Scientist: The target is a Sel1 repeat family protein from Rodentibacter: MFGLFNKLFGSEENETKRTQKKIHDIVTSIENERKSKSKSRWDFDDVYRRATEEQEPTYKFLLGQIYYYGDGDIKPDYEKSIYWYTEAALSGDLPAMVHLGCFYREGDCGVEIDIEKAKYWFREAKKGGYNLNKDILEFISN

The starting nanobody, numbered sequentially along its chain, is: QVQLVESGGGLVQVGGSLRLSCVVSGSISDPYAMGWYRQAPGKRREMVADIKTPDNIEYAGSVKGRFTISRDNAKKTSYLQMNNVKPEDTGVYYCRLKSDIFYWGQGTQVTVSS

In silico complex, binder last:
Amino acid sequence: MFGLFNKLFGSEENETKRTQKKIHDIVTSIENERKSKSKSRWDFDDVYRRATEEQEPTYKFLLGQIYYYGDGDIKPDYEKSIYWYTEAALSGDLPAMVHLGCFYREGDCGVEIDIEKAKYWFREAKKGGYNLNKDILEFISN
Amino acid sequence: QVQLVESGGGLVQVGGSLRLSCVVSGSISDPYAMGWYRQAPGKRREMVADIKTPDNIEYAGSVKGRFTISRDNAKKTSYLQMNNVKPEDTGVYYCRLKSDIFYWGQGTQVTVSS
Repeated sequence: MFGLFNKLFGSEENETKRTQKKIHDIVTSIENERKSKSKSRWDFDDVYRRATEEQEPTYKFLLGQIYYYGDGDIKPDYEKSIYWYTEAALSGDLPAMVHLGCFYREGDCGVEIDIEKAKYWFREAKKGGYNLNKDILEFISN
Repeated sequence: QVQLVESGGGLVQVGGSLRLSCVVSGSISDPYAMGWYRQAPGKRREMVADIKTPDNIEYAGSVKGRFTISRDNAKKTSYLQMNNVKPEDTGVYYCRLKSDIFYWGQGTQVTVSS
């Protein structure tokens, strides 16, 4: 009695469970894809490749931005952010130099305040032709 | 030229509410972050709230659950809703813009009275 009963009703239960899991997986996949596409500003894989394989300063700067703000499934990570801003600045990217100046002046992006590093990066940006505002020009003159 | 104009500061009673606004005039590049800092007499300026994206908002521990930061990107405006204010919330509140460079507003006084 028990063996026959399980054969007759067990297979229906297994199909129902597989169907429920299939539907759940489909719904989850659709929501994840929609969520990722609607919130992403940048193509991370392309930015990462251009920054690392092609060594383009602008894309190093964009990696800094992605890790500072977060983008889609990429969560904020200030250690990686400061690393890529620094790599961009060392490669001559003026916006990255200015960001580093701001970060060290104020202790943002996971760094401690360091006035001498802040002045260094602002001065390097100025040497490169970046148009600094009056507040920053006064800061680096002291 | 980029300018930040704060408004909405003033006198508020303990337990009351106040809403601060900060409008950015001039051209700024995406992405950018907006925030609020405050400075009490004899203390250093401290972060109150920062909004980088709707999914990336930070608050000082002392204001969590009482203050809410939001932004209207079309108006380039940040708001700080201050609820259930306490005497320790007294200070000058500064708008913060993190763009190509970082900008401060001139500040707006908030005074919490008993």

Every structure here, and every gain or loss, is a computational estimate rather than a measurement.

What does I101T+F102L do to the binder?

Colleague: It is predicted to be very damaging. In the starting CDR3, I101 rests against the target's V98, N133 and I136, and F102 against its C102, F103 and D108. Both side chains shrink, plausibly removing hydrophobic surface, and no reliable binding pose emerges.

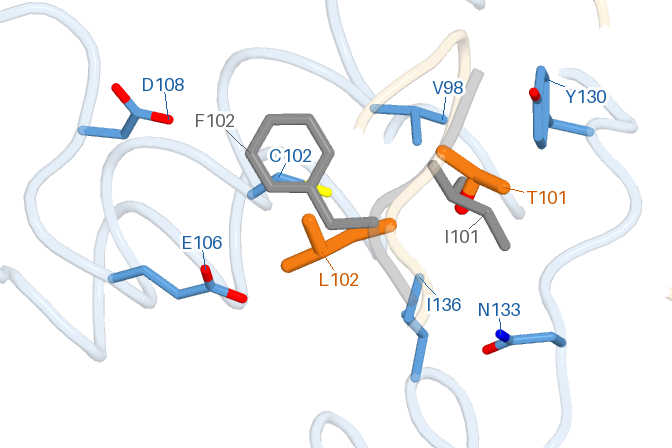
I101T+F102L is overlaid on the earlier pose near target V98, C102 and I136, with old side chains gray, new ones orange and target residues blue. Each close-up shows one of several predicted models, with close polar atoms joined by dashes; the text counts only contacts that most of the models share.

Scientist: How about A33S+D100P?

Colleague: That candidate underperforms badly in silico. Both positions only graze the target, before and after. However, the binder's R96 and K98 lose their salt bridges to target E106 and D108, with K98 turning toward target Y68, H99 and F103. Proline may distort CDR3, though its effect isn't separated from the serine's.

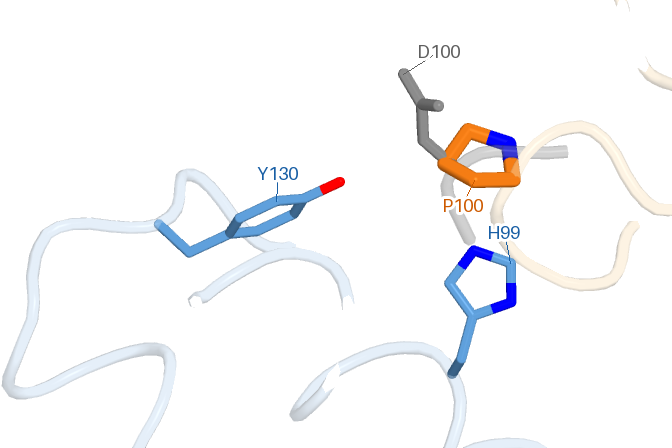
D100P is shown beside target H99 and Y130.

Scientist: And A33Y+Y103Q?

Colleague: The prediction is strongly damaging. The binder's A33 sits at the edge of target Y69, and its Y103 brushes target N133. The candidate has no dependable pose, which the loss of such faint contacts doesn't explain.

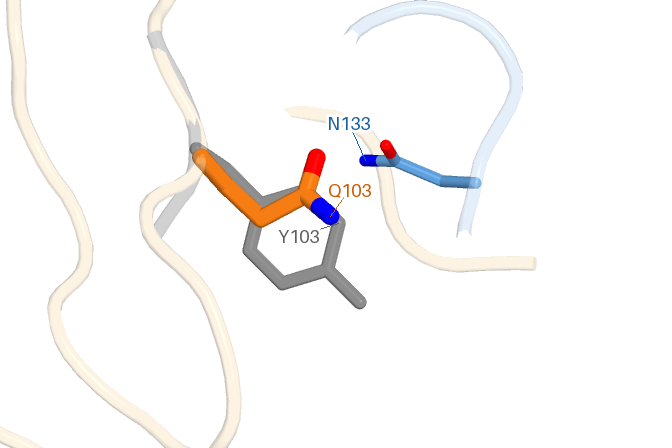
Y103Q is overlaid on the earlier pose near target N133.

Scientist: What happens with A33V+K52M?

Colleague: It underperforms by a wide margin in silico. K52, in the binder's CDR2, lies along target Y68 and Y69 and hydrogen-bonds to Y78. Methionine keeps a long chain but lacks the amine for that bond. This could be why no convincing pose forms, but the bulkier valine may also contribute.

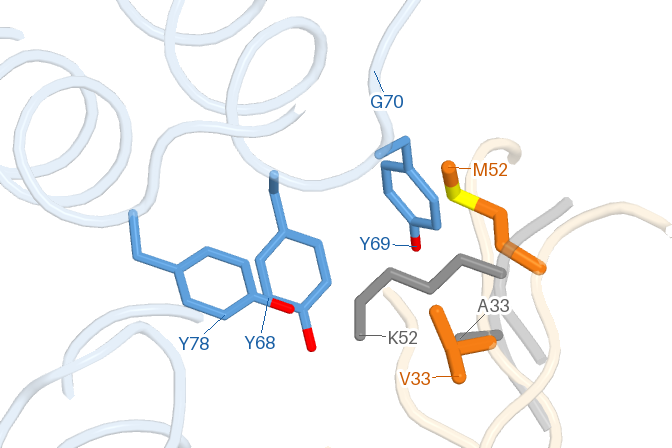
A33V+K52M is overlaid on the earlier pose near target Y68, Y69 and Y78.

Scientist: Where does F102L+Y103D land?

Colleague: Far below the running best in silico, with its placement unresolved. The binder gives up the ring that meets target C102 and F103, and gains a negative charge next door. Both candidates containing F102L have now fared poorly, casting suspicion on leucine without isolating it.

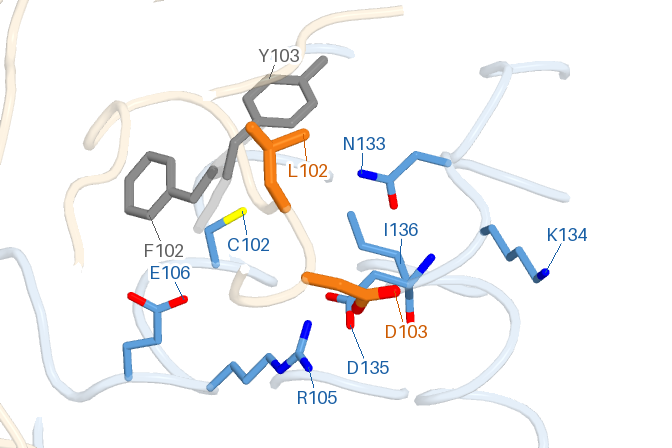
F102L+Y103D is overlaid on the earlier pose near target C102, E106 and N133.

Scientist: What about Y32I+I101L?

Colleague: This pair is predicted to be highly damaging, and it yields no trustworthy pose. The binder's Y32 only skims target Y69. Leucine matches isoleucine in size but branches differently, so it may fit less well among target V98, N133 and I136. Either substitution could be responsible.

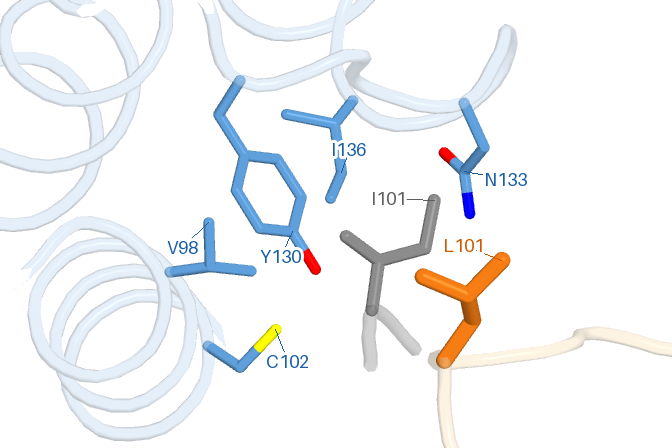
I101L is shown with target V98, N133 and I136.

Scientist: How does K98M+D100F fare?

Colleague: It underperforms heavily in silico. The binder's M98 trades lysine's salt bridge with target D108 for packing against Y68, H99 and F103, and a backbone hydrogen bond to Y69. Its F100 reaches target F61 and bonds through the backbone to H99. But the pose shifts, pulling binder I101 off target N133 and I136, so the new contacts apparently come at a cost.

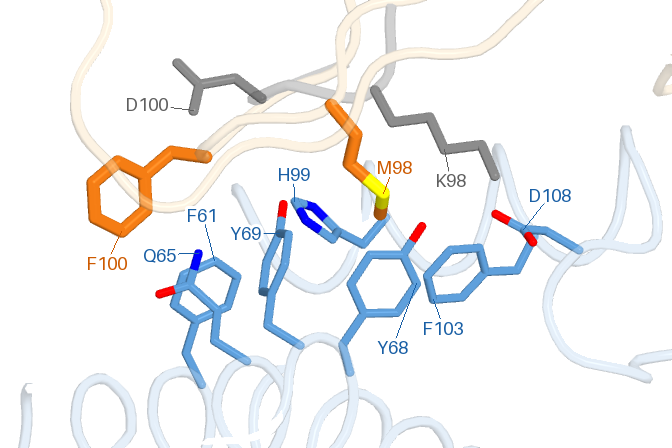
K98M+D100F is shown with target F61, Y68, H99 and F103.

Scientist: And K98F+F102W?

Colleague: That is predicted to be highly advantageous, and it becomes the running best. The binder's F98 nestles against target Y68, H99, C102 and F103, a largely aromatic patch that should suit a phenyl ring. Its W102 lies against target C102, E106 and D108, while its E58 adds packing on target Y78. The salt bridges from binder positions 96 and 98 both disappear, suggesting that good packing can outweigh them.

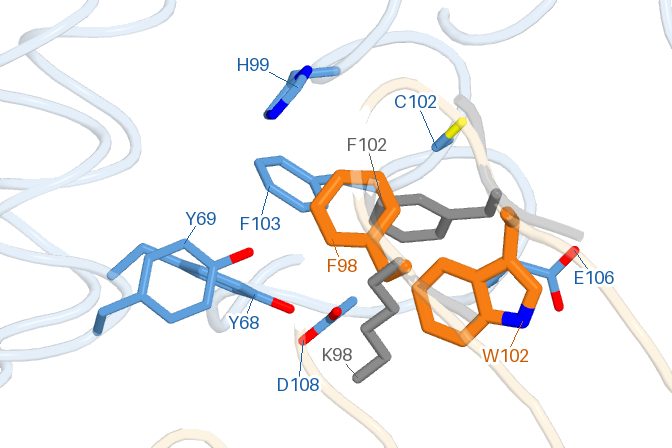
K98F+F102W is shown with target Y68, H99, C102, F103 and E106.

Scientist: From there, what does F98V+D100L do?

Colleague: It is predicted to be severely damaging. Of the ring's four packing partners on the target, valine keeps only Y68, probably because it is too short. Binder positions 98 and 100 make backbone hydrogen bonds to target Y69 and H99, and R96 pairs with target D108, but binder P31 loses target W42.

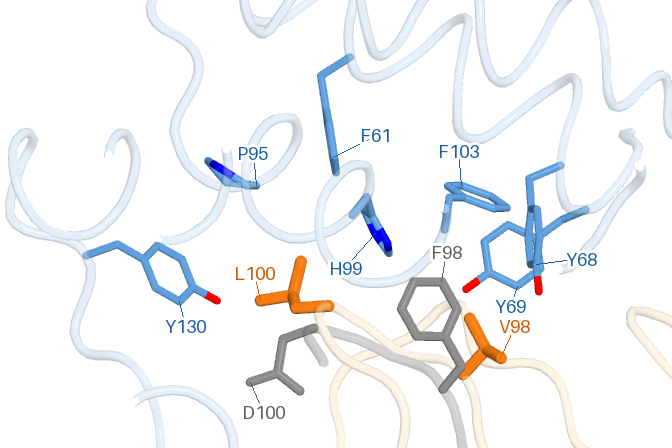
F98V+D100L is shown with target Y68, Y69, H99 and F103.

Scientist: How about Y32T+D100E?

Colleague: In silico it underperforms sharply, and no credible pose remains. The binder's Y32 has only marginal contact with target Y69, as does its D100 with target V98, H99 and Y130. Those contacts don't account for the drop. These residues might instead help shape their loops.

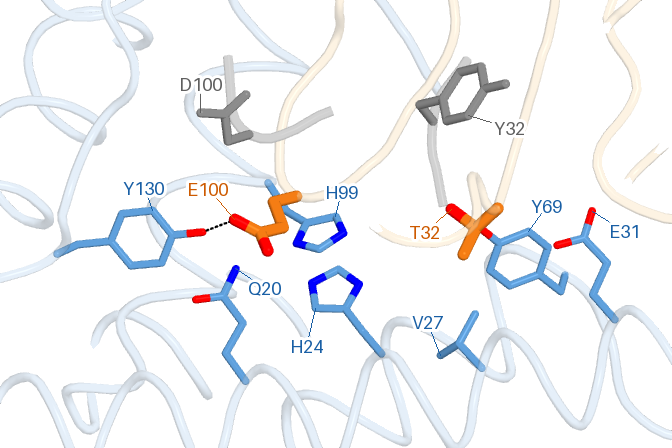
Y32T+D100E is shown with target residues including Y69, H99 and Y130.

Scientist: What comes of K52F+W102I?

Colleague: A strongly damaging prediction, again without a settled pose. Phenylalanine at binder position 52, like methionine, cannot supply the hydrogen bond to target Y78. Isoleucine at 102 removes the broad ring covering target C102, E106 and D108. Either loss could matter.

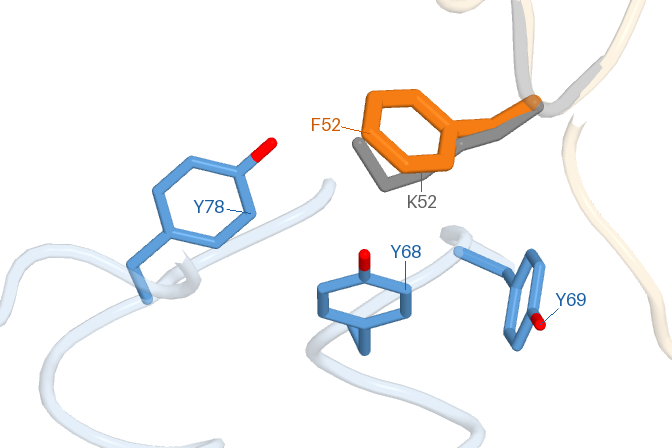
K52F is overlaid on the earlier pose near target Y68, Y69 and Y78.

Scientist: And D100I+W102H?

Colleague: This candidate underperforms greatly in silico and cannot be placed with confidence. Histidine keeps a ring at binder position 102, but a smaller, more polar one that may cover target C102 poorly. Replacing the binder's D100 clouds that reading.

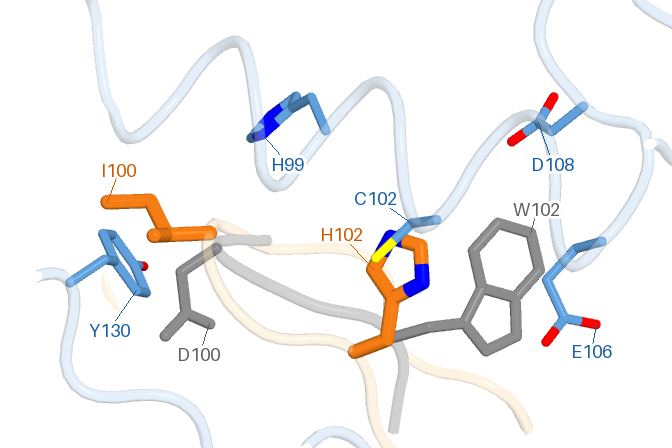
D100I+W102H is overlaid on the earlier pose near target H99, C102 and E106.

Scientist: What does T53S+W102F give?

Colleague: It is predicted to be advantageous, and takes over as the running best. The binder's T53 barely reaches target Y69, whereas S53 hydrogen-bonds to its backbone. Binder N56 gives up that backbone bond and gains one to target Y78. The restored F102 meets target F103 as well as C102, E106 and D108, and binder R96 forms a salt bridge with D108. Losing threonine's methyl may let the hydroxyl orient better, though the two substitutions share the credit.

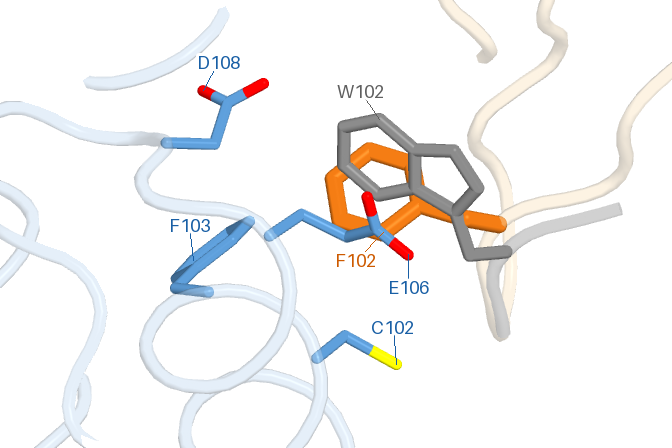
W102F is shown with target C102, F103, E106 and D108.

Scientist: How does F98L+F102L compare?

Colleague: It is predicted to be very damaging. The binder adopts a different pose, in which L98 has no lasting contact and L102 moves over to target F61. Leucine is hydrophobic too, so the flat shape and reach of the rings probably matter around target C102 and F103.

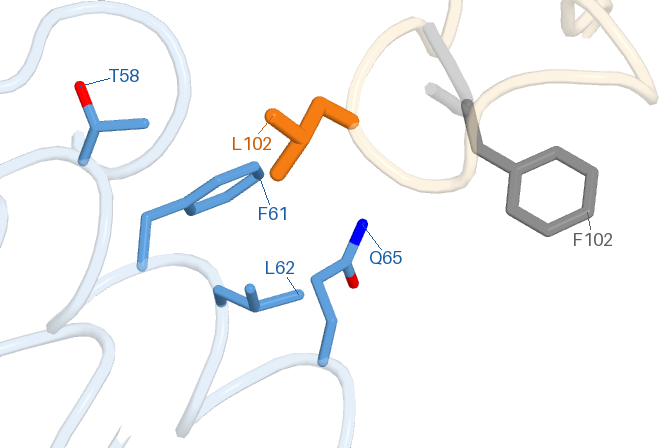
F102L is shown near target F61, L62 and Q65, with the old binder overlaid on the new pose.

Scientist: And Y32R+N56Q?

Colleague: It underperforms substantially in silico. The binder's R32 packs against target Y69, but the pose shifts and binder P31 loses its hold on that tyrosine. Q56 still touches target P76, yet lacks N56's hydrogen bonds to target Y78 and the backbone of Y68. Glutamine may be too long for that arrangement, or arginine may displace CDR1.

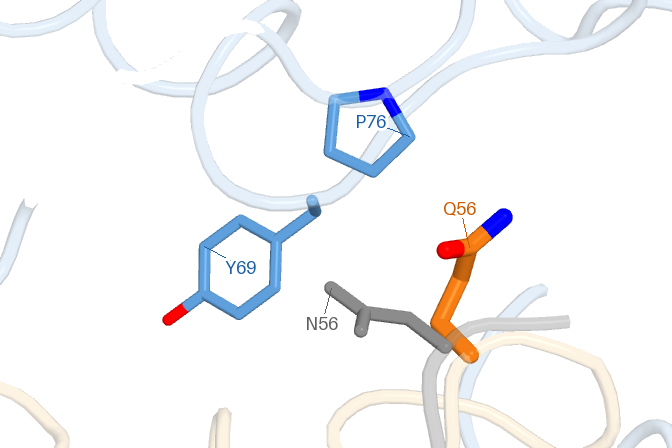
N56Q is shown near target Y69 and P76, with the old binder overlaid on the new pose.

Scientist: Which design comes out best overall?

Colleague: The one carrying T53S+K98F, with position 102 back to phenylalanine. It far outperforms the start in silico, and its modelled interface is confident. Its sequence is: QVQLVESGGGLVQVGGSLRLSCVVSGSISDPYAMGWYRQAPGKRREMVADIKSPDNIEYAGSVKGRFTISRDNAKKTSYLQMNNVKPEDTGVYYCRLFSDIFYWGQGTQVTVSS

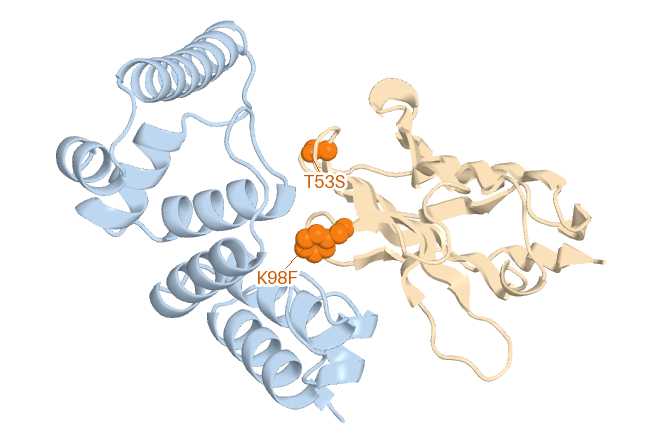
The final complex shows the target in pale blue and the binder in pale orange, with side chains that differ from the start as orange spheres.

Scientist: So what does this target want from a binder?

Colleague: The predictions favor large hydrophobic rings in CDR3, with F98 against target Y68, H99, C102 and F103, and phenylalanine, or possibly tryptophan, beside it at 102. Binder I101 adds aliphatic packing on target C102 and I136, and R96 supplies a positive charge for target D108.

Around the target's Y68, Y69 and Y78, they favor well-placed hydrogen bonds from the binder's K52, S53, N56 and E58, with its P31 resting on target W42 and Y69.

They disfavor aliphatic side chains at binder positions 98 and 102, histidine at 102, and nonpolar replacements for K52. Every candidate altering the binder's Y32, A33, D100 or Y103 also fares poorly, so light contact doesn't mean a position is free to change. Since all substitutions come in pairs, these preferences for individual positions remain inferences.